The nanobody covered a surface of the DUF1524 domain-containing protein from Actinomycetota made up of a short strand, several helices and neighboring loops, with charged, polar and hydrophobic side chains lying close together.

Target sequence: MAAHTGYSRAKFSSGWGSIAQGDRTCDLRNYILTRDLTKITRKAYDWCLVATGDLKDPYTGKLIHFVRGVKTSNAVQIDHVVALSNAWGTGAQRISETSRYQLANDPLNLLAVDGPTNSSKSDKDASLFLPRVGYQCKYVARQLAVKKRYKLWVTSPEKSAMLRVLNTCPKQNLP

Starting nanobody: DVQLQASGGGSVQAGGSLRLSCVASQNILYYYPMGWYRQVPGSQRERVALIWFDKTKYAGSVEGRFTISRDNAKNSIYLQMNNLKPEDSAVYYCRAQTVFTYWGQGTQVTVSS

Computed backbone of the complex, before any changes:
């Protein structure tokens, strides 16, 4: 684990980037909400903005009804599946600023999840946080895909935890 | 550093079919919006077909004749082009969009009368 000195979220991105969604360009938060929620509605004044939708939370399995609003939006958060702080300590400080920006805004590394569970996950790796059993194989495979893409390493405890999960999923492919 | 390799172009008579392929360097196609574009000399590239998640969208001029599809196991997208017309002649490019745009090299499609 490299030192955490110099880490800040601004080293990766200052807010969400933008990405194509059909013939429109939307911010990454709303792009991921569109991908991960069902039964979505949109704001009339801005089609990119998801107003409501249902999330089958991959981390807990709970069904969460998302409603956009000052008091309600945080019930569903966009998780960096490989947390930015963990990425910094496992090699992201050695890659370009452009690559860090892509890592923070990469749909591969982004997932709509239960807000409280996301807060509990924080910057933990797989040795300290795993989702519900039914998602663990996909979760570990996804983290490995992100780390491979951005030339990040895994720590020894992280590797051990990942291998224990993967031994239960002989047909899991990297996403 | 997403790399895209387009292929499958060629010459065909009007009414014929061609299938274009675009192979990505990594298994990223499900997560990135992708598309096919085409260009004739002296014109801007025009959008032909888009795919993102499980959704597709087509230019009006090709709808009903062209089909974009994805094979995540082969890291590929395809453009099946049926009932080809001379006006479909162009260089075809595949595109992947993250927060940056990546283009494949073009493949020439020529449809003769």
């Amino acid at each position: 684990m490299a030192a955490h000195t110099g880490y800040s979220r601004a080293k990766f991105s200052s807010g969400w980037g933008s990405i194509a969604q059909g013939d429109r360009t939307c911010d990454l938060r709303n792009y991921i909400l569109t991908r991960d929620l069902t039964k979505i509605t949109r704001k009339a004044y801005d089609w990119c903005l998801v107003a409501t939708g249902d999330l089958k939370d991959p981390y807990t399995g709970k069904l969460i009804h998302f409603v956009r609003g000052v008091k309600t939006s945080n019930a569903v958060q966009i998780d960096h599946v490989v947390a930015l702080s963990n990425a910094w300590g496992t090699g992201a400080q050695r890659i370009s600023e452009t690559s860090r920006y892509q890592l923070a805004n990469d749909p591969l590394n982004l997932l709509a999840v239960d807000g409280p569970t996301n807060s509990s996950k924080s910057d933990k790796d797989a040795s300290l946080f795993l989702p519900r059993v039914g998602y663990q194989c996909k979760y570990v495979a996804r983290q490995l895909a992100v780390k491979k893409r951005y030339k990040l390493w895994v720590t020894s405890p992280e590797k051990s935890a990942m291998l224990r999960v993967l031994n239960t999923c002989p047909k899991q492919n990297l996403p | 550093d997403v790399q895209l390799q387009a292929s499958g172009g060629g010459s065909v008579q009007a009414g014929g079919s061609l299938r274009l392929s675009c192979v990505a360097s990594q298994n990223i196609l499900y997560y990135y919006p992708m598309g096919w574009y085409r260009q004739v000399p002296g014109s801007q590239r025009e959008r032909v077909a888009l795919i993102w998640f499980d959704k597709t969208k087509y230019a009006g001029s090709v709808e009903g004749r062209f089909t974009i599809s994805r094979d995540n196991a082969k890291n590929s997208i395809y453009l099946q082009m049926n009932n080809l017309k001379p006006e479909d002649s162009a260089v075809y490019y595949c595109r992947a969009q993250t927060v940056f745009t990546y283009w494949g090299q073009g493949t020439q499609v020529t449809v003769s009368s």

Residues are numbered sequentially along each chain, not by an antibody scheme. All structures and effects described here were computed, with the predicted interface as the basis for judging them, and none was measured. Each mutant carried one swap in the nanobody and was compared with the baseline, the best design up to that point.

Swapping lysine 57 to valine in CDR2 was predicted to diminish binding sharply. Lys57 had rested against the target's Asp23 and formed a salt bridge with it. Short, uncharged valine made no lasting contact with the target, which suggests that the lysine's reach and positive charge mattered here.

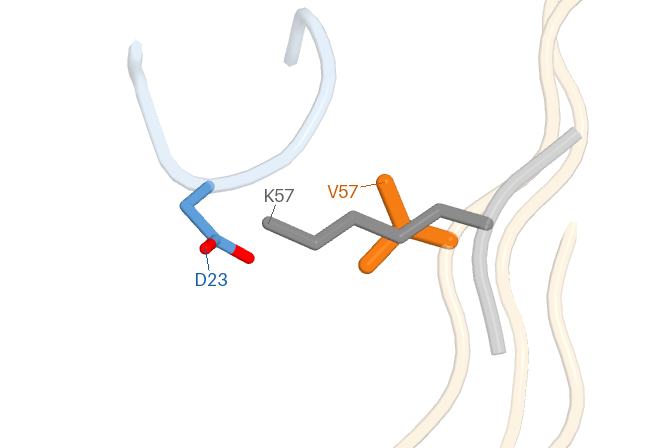
Lysine 57 to valine near the target's Asp23, with the old side chain in gray, the new one in orange and the target in blue. Each close-up shows one of several predicted models, with close polar atoms joined by dashes; the text goes by what most predictions agree on, which may be fewer bonds.

With phenylalanine 53 to glutamine, also in CDR2, the modelled interface deteriorated severely. The phenyl ring had lain against the target's Tyr31, Thr34 and Arg35. The mutant could not be placed on the target with confidence, so its contacts are unknown, but a polar amide was probably a poor substitute on this helical patch.

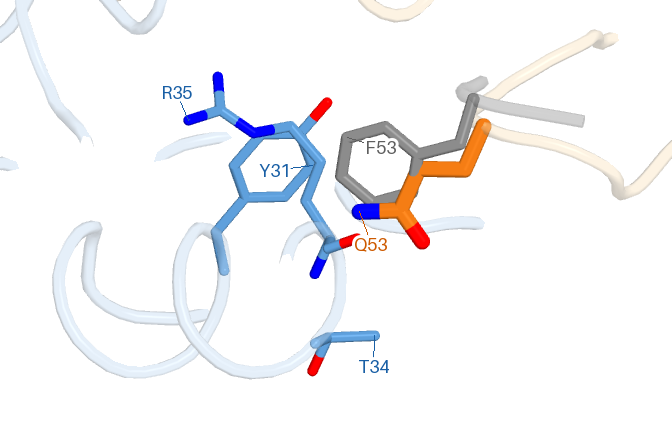
Phenylalanine 53 to glutamine, with the target's Tyr31, Thr34 and Arg35.

The CDR1 mutant isoleucine 28 to valine outperformed the starting design in silico. Ile28 had no consistent partner, whereas the smaller valine settled against the target's Arg149, perhaps because the loop could sit differently. Although the nanobody's Asn27 lost its hydrogen bond to the backbone of the target's Pro175, this mutant became the baseline.

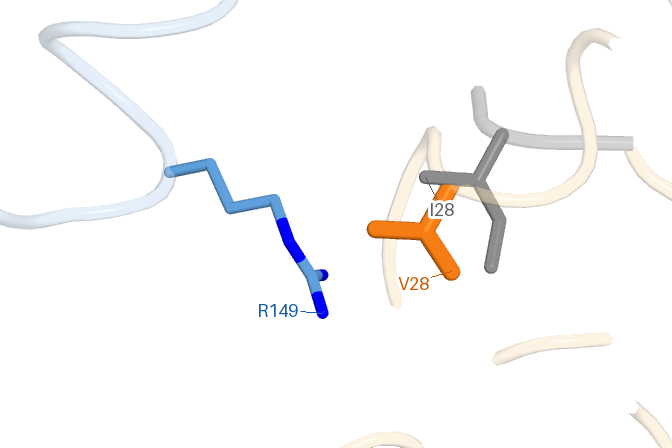
Isoleucine 28 to valine beside the target's Arg149.

Changing methionine 34 to valine in CDR1 made the modelled interface deteriorate greatly. Neither side chain kept in touch with the target. Elsewhere, the nanobody's Asn27 gained a hydrogen bond to the backbone of the target's Leu174, and its Phe100 came away from the target's Tyr101. These shifts hardly explain so large a loss; methionine may have supported the loops from within.

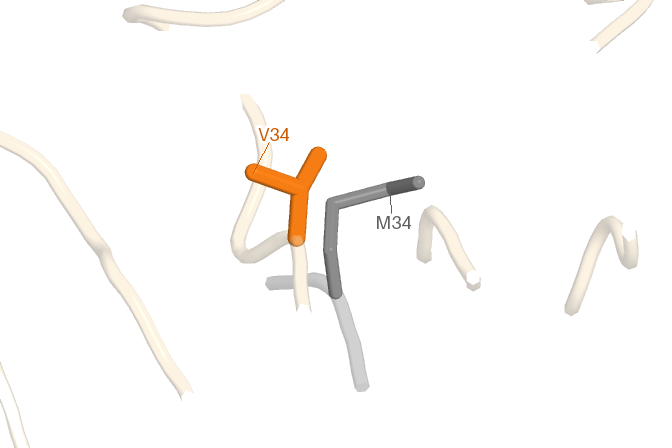
Methionine 34 to valine, with no target residue near enough to be shown.

Phenylalanine 53 to leucine left predicted binding about the same, and the baseline was kept. Leucine covered the target's Tyr31, Thr34 and Arg35 just as the ring had. Taken with the glutamine mutant, this implied a need for hydrophobic bulk, aromatic or not.

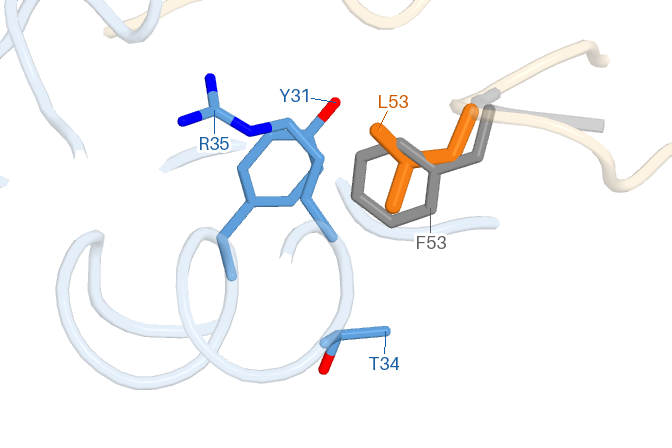
Phenylalanine 53 to leucine, with the target's Tyr31, Thr34 and Arg35.

In CDR3, threonine 98 to isoleucine underperformed in silico. Threonine had only grazed the target's Ser18, Ile19 and Gln102, and isoleucine merely brushed Ile19, Gln102, Asp106, Pro107 and Arg149. The nanobody's Gln97 traded packing on the target's Ala20 for packing on Ile19 and a hydrogen bond to the Ala20 backbone, while Val99 and Phe100 lost the target's Gly17 and Tyr101, respectively. The added bulk seemed to disturb the loop without finding a snug fit.

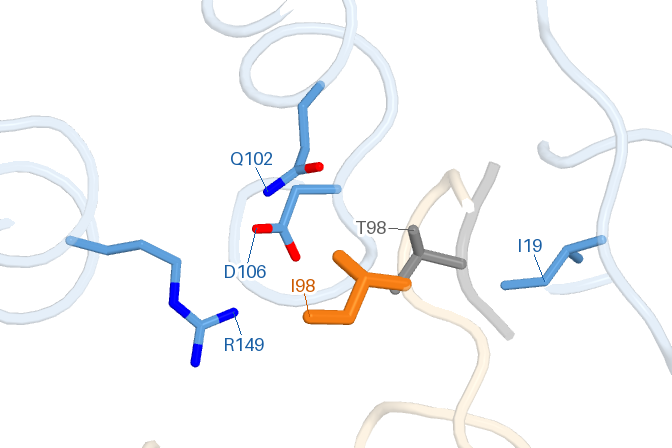
Threonine 98 to isoleucine among the target's Ile19, Gln102, Asp106 and Arg149.

A large drop in binding was predicted for phenylalanine 100 to tryptophan in CDR3. Phe100 had nestled against the target's Thr98, Tyr101 and Gln102. Tryptophan kept Thr98 and Gln102, even hydrogen bonding to the latter, but lost Tyr101, and the nanobody's Val99 left the target's Gly17. The larger ring may have been too big for the site.

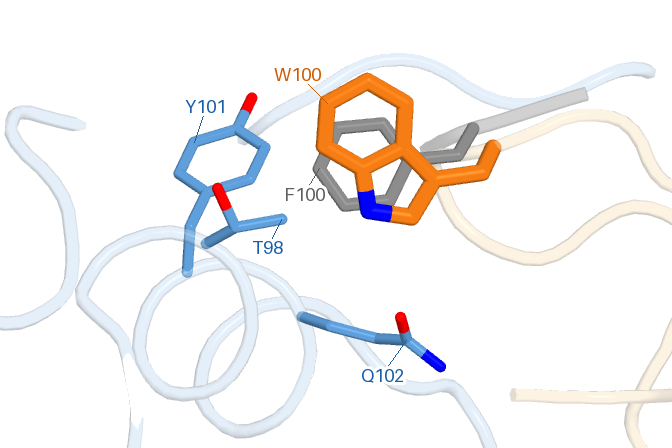
Phenylalanine 100 to tryptophan, with the target's Thr98, Tyr101 and Gln102.

When CDR3 was changed from threonine 98 to asparagine, the modelled interface improved. In place of threonine's glancing contacts, asparagine lay against the target's Gln102 and hydrogen bonded to it. Amides can both donate and accept hydrogen bonds, which plausibly suited this spot better than isoleucine's hydrocarbon. Asn98 joined Val28 in the baseline.

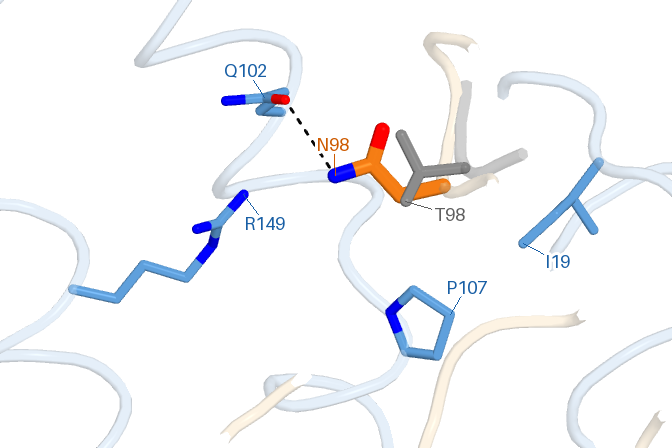
Threonine 98 to asparagine among the target's Ile19, Gln102, Pro107 and Arg149.

Proline 33 to threonine, in CDR1, was predicted to diminish binding. Proline had sat against the target's Ile19, Ala20 and Tyr31. Threonine instead contacted Ala20 and Gly22 and hydrogen bonded to their backbone, but the nanobody's Asn98 lost its bond to the target's Gln102, and Val99 lost Gly17. The new bonds apparently did not repay what was given up.

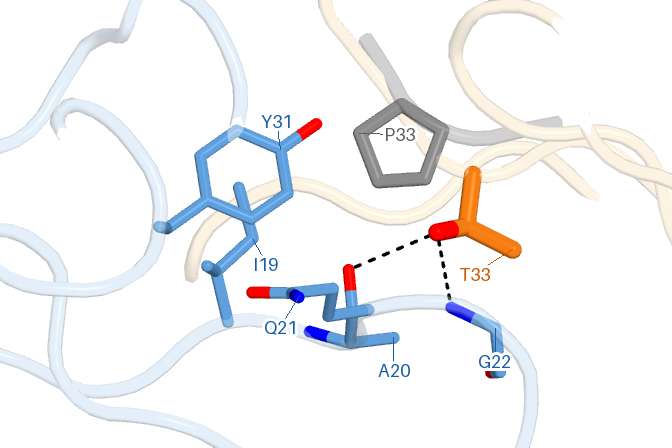
Proline 33 to threonine, with the target's Ile19, Ala20, Gln21, Gly22 and Tyr31.

The CDR3 swap tyrosine 102 to asparagine underperformed by a wide margin in silico. The tyrosine had hydrogen bonded to the target's Gln102, which asparagine was probably too short to reach. The nanobody's Asn98 lost its bond to that glutamine too, and packing shifted around the target's strand and adjoining loop.

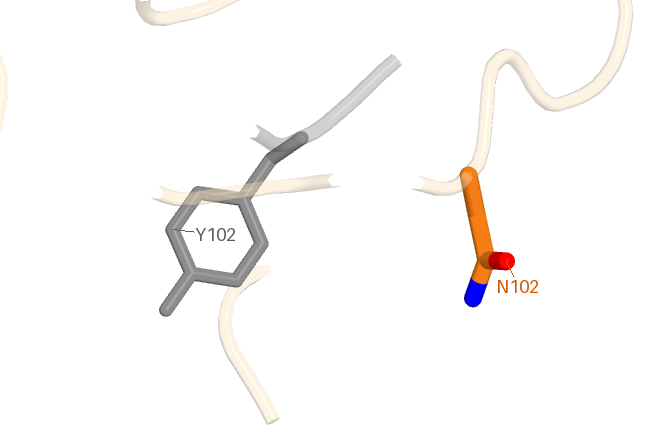
Tyrosine 102 to asparagine, with the old nanobody overlaid on the new pose and no target residue near enough to be shown.

Replacing tyrosine 32 with phenylalanine in CDR1 caused the modelled interface to deteriorate markedly. Tyr32 had hydrogen bonded to the target's Asp106 and Arg149 while leaning on Asp106 and Pro107. Without the hydroxyl, the ring only skimmed the surface, suggesting that those bonds had anchored it. The nanobody's Val28 regained a lapsed contact with the target's Arg149, but its Tyr31 lost Pro175 and its Asn98 lost the bond to Gln102.

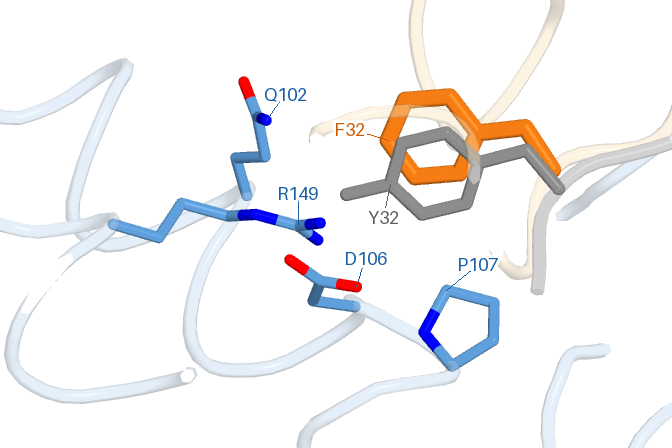
Tyrosine 32 to phenylalanine, with the target's Gln102, Asp106, Pro107 and Arg149.

Proline 33 to aspartate performed on a par with the baseline in silico and was not kept. Proline's packing gave way to a hydrogen bond with the target's Tyr31 and a salt bridge with Arg35. The nanobody also took a different pose, so this looked like an alternative arrangement more than a simple local exchange.

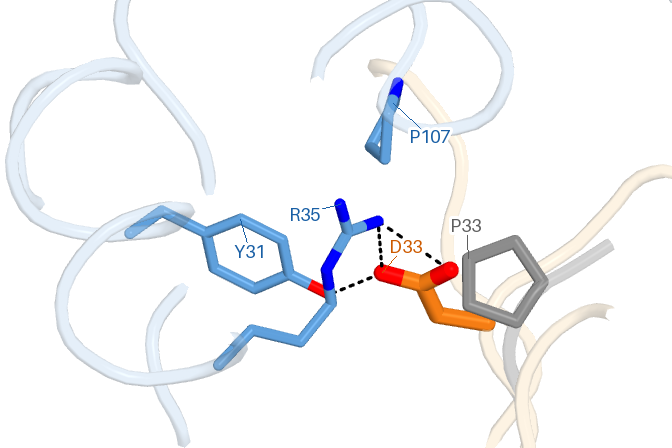
Proline 33 to aspartate near the target's Tyr31, Arg35 and Pro107, with the old nanobody overlaid on the new pose.

Swapping the nanobody's tyrosine 31 to tryptophan in CDR1 was predicted to boost binding. Both rings lay against the target's Pro107, Leu108, Arg142 and Pro175, and the mutant actually gave up a contact with Arg35 and a backbone hydrogen bond to the target's Tyr31. No new partner explains the gain, though the broader indole may have covered this largely hydrophobic patch more fully. Trp31 was carried into the baseline.

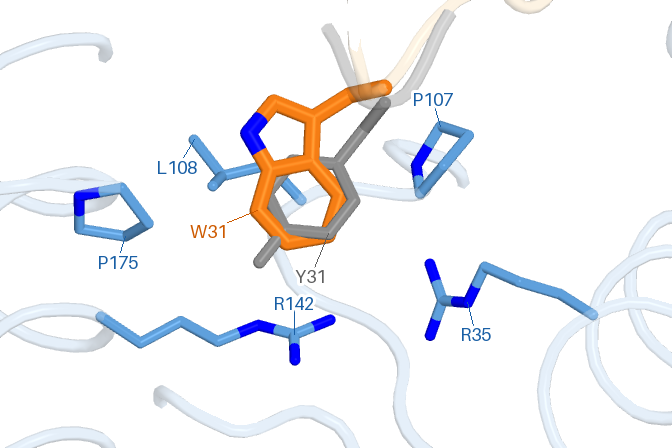
Tyrosine 31 to tryptophan among the target's Arg35, Pro107, Leu108, Arg142 and Pro175.

Proline 33 to threonine, now made alongside Trp31, underperformed in silico. Threonine again exchanged the target's Ile19 and Tyr31 for backbone bonds to Ala20 and Gly22. The nanobody's Asn27 and Trp31 gained backbone hydrogen bonds, but its Gln26 lost a bond to the target's Arg149, and Asn98 parted from Gln102. The repeated loss at Asn98 hinted that this swap unsettled CDR3.

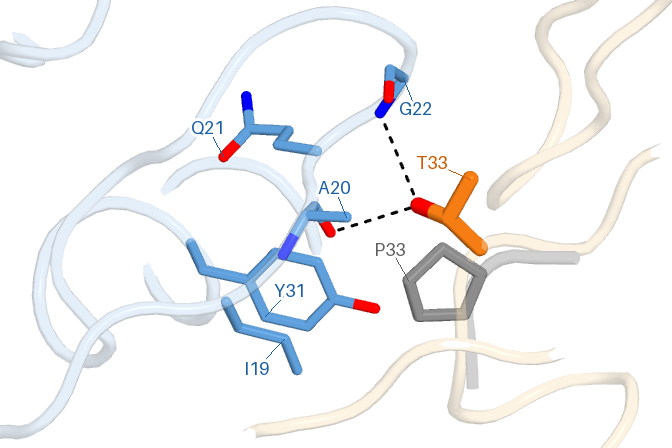
Proline 33 to threonine, with the target's Ile19 through Gly22 and Tyr31.

With glutamine 97 to aspartate in CDR3, the modelled interface was essentially no better or worse, and the baseline stood. Glutamine had touched the target's Ile19 and Ala20, while the shorter aspartate reached only Ala20. The contact with Ile19 therefore seemed to contribute little.

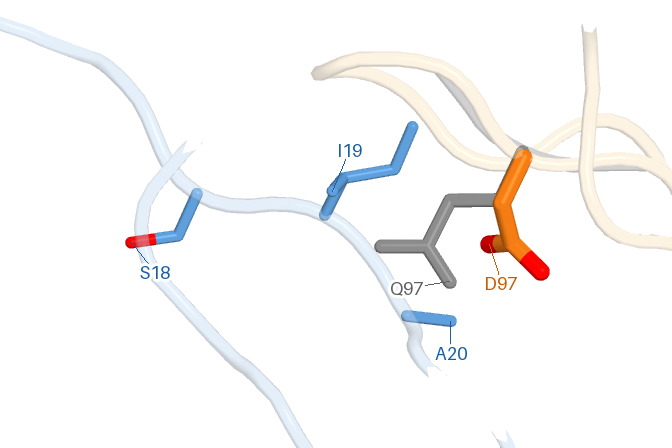
Glutamine 97 to aspartate beside the target's Ser18, Ile19 and Ala20.

The best design combined isoleucine 28 to valine, threonine 98 to asparagine and tyrosine 31 to tryptophan. It far outperformed the starting nanobody in silico, and its interface was predicted with confidence.

Final nanobody: DVQLQASGGGSVQAGGSLRLSCVASQNVLYWYPMGWYRQVPGSQRERVALIWFDKTKYAGSVEGRFTISRDNAKNSIYLQMNNLKPEDSAVYYCRAQNVFTYWGQGTQVTVSS

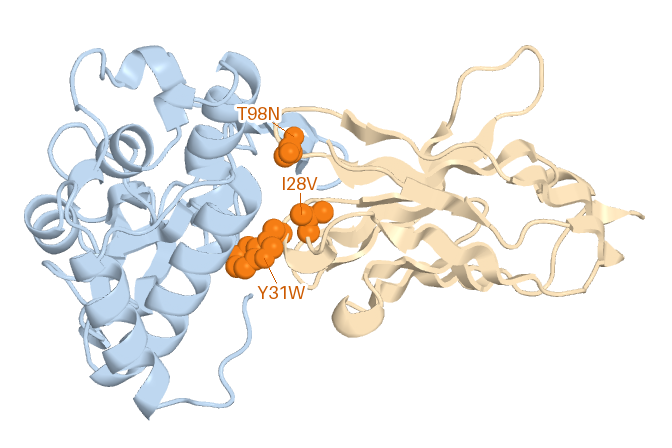
The final complex, with the target in pale blue, the nanobody in pale orange and the side chains that differ from the start as orange spheres.

On this target, the predictions favored well-fitted hydrophobic side chains alongside specific polar anchors. The nanobody did best with tryptophan at position 31 over the target's Pro107, Leu108, Arg142 and Pro175, phenylalanine or leucine at 53 against the target's Tyr31, Thr34 and Arg35, and phenylalanine at 100 by the target's Thr98 and Gln102. Its anchors were Lys57 for the target's Asp23, Tyr32 for Asp106 and Arg149, and Asn98 and Tyr102 for Gln102. Val28 and Met34 were preferred despite making no steady contact in the final complex, and position 97 tolerated aspartate.

The predictions argued against shortening the anchors at nanobody positions 57 and 102, removing the hydroxyl at 32, putting glutamine at 53, or adding hydrophobic bulk at 98 and 100. At 33, proline held the existing pose, aspartate matched it in a different one, and threonine was disfavored. A new hydrogen bond was no guarantee of better predicted binding when it came at the expense of neighboring contacts.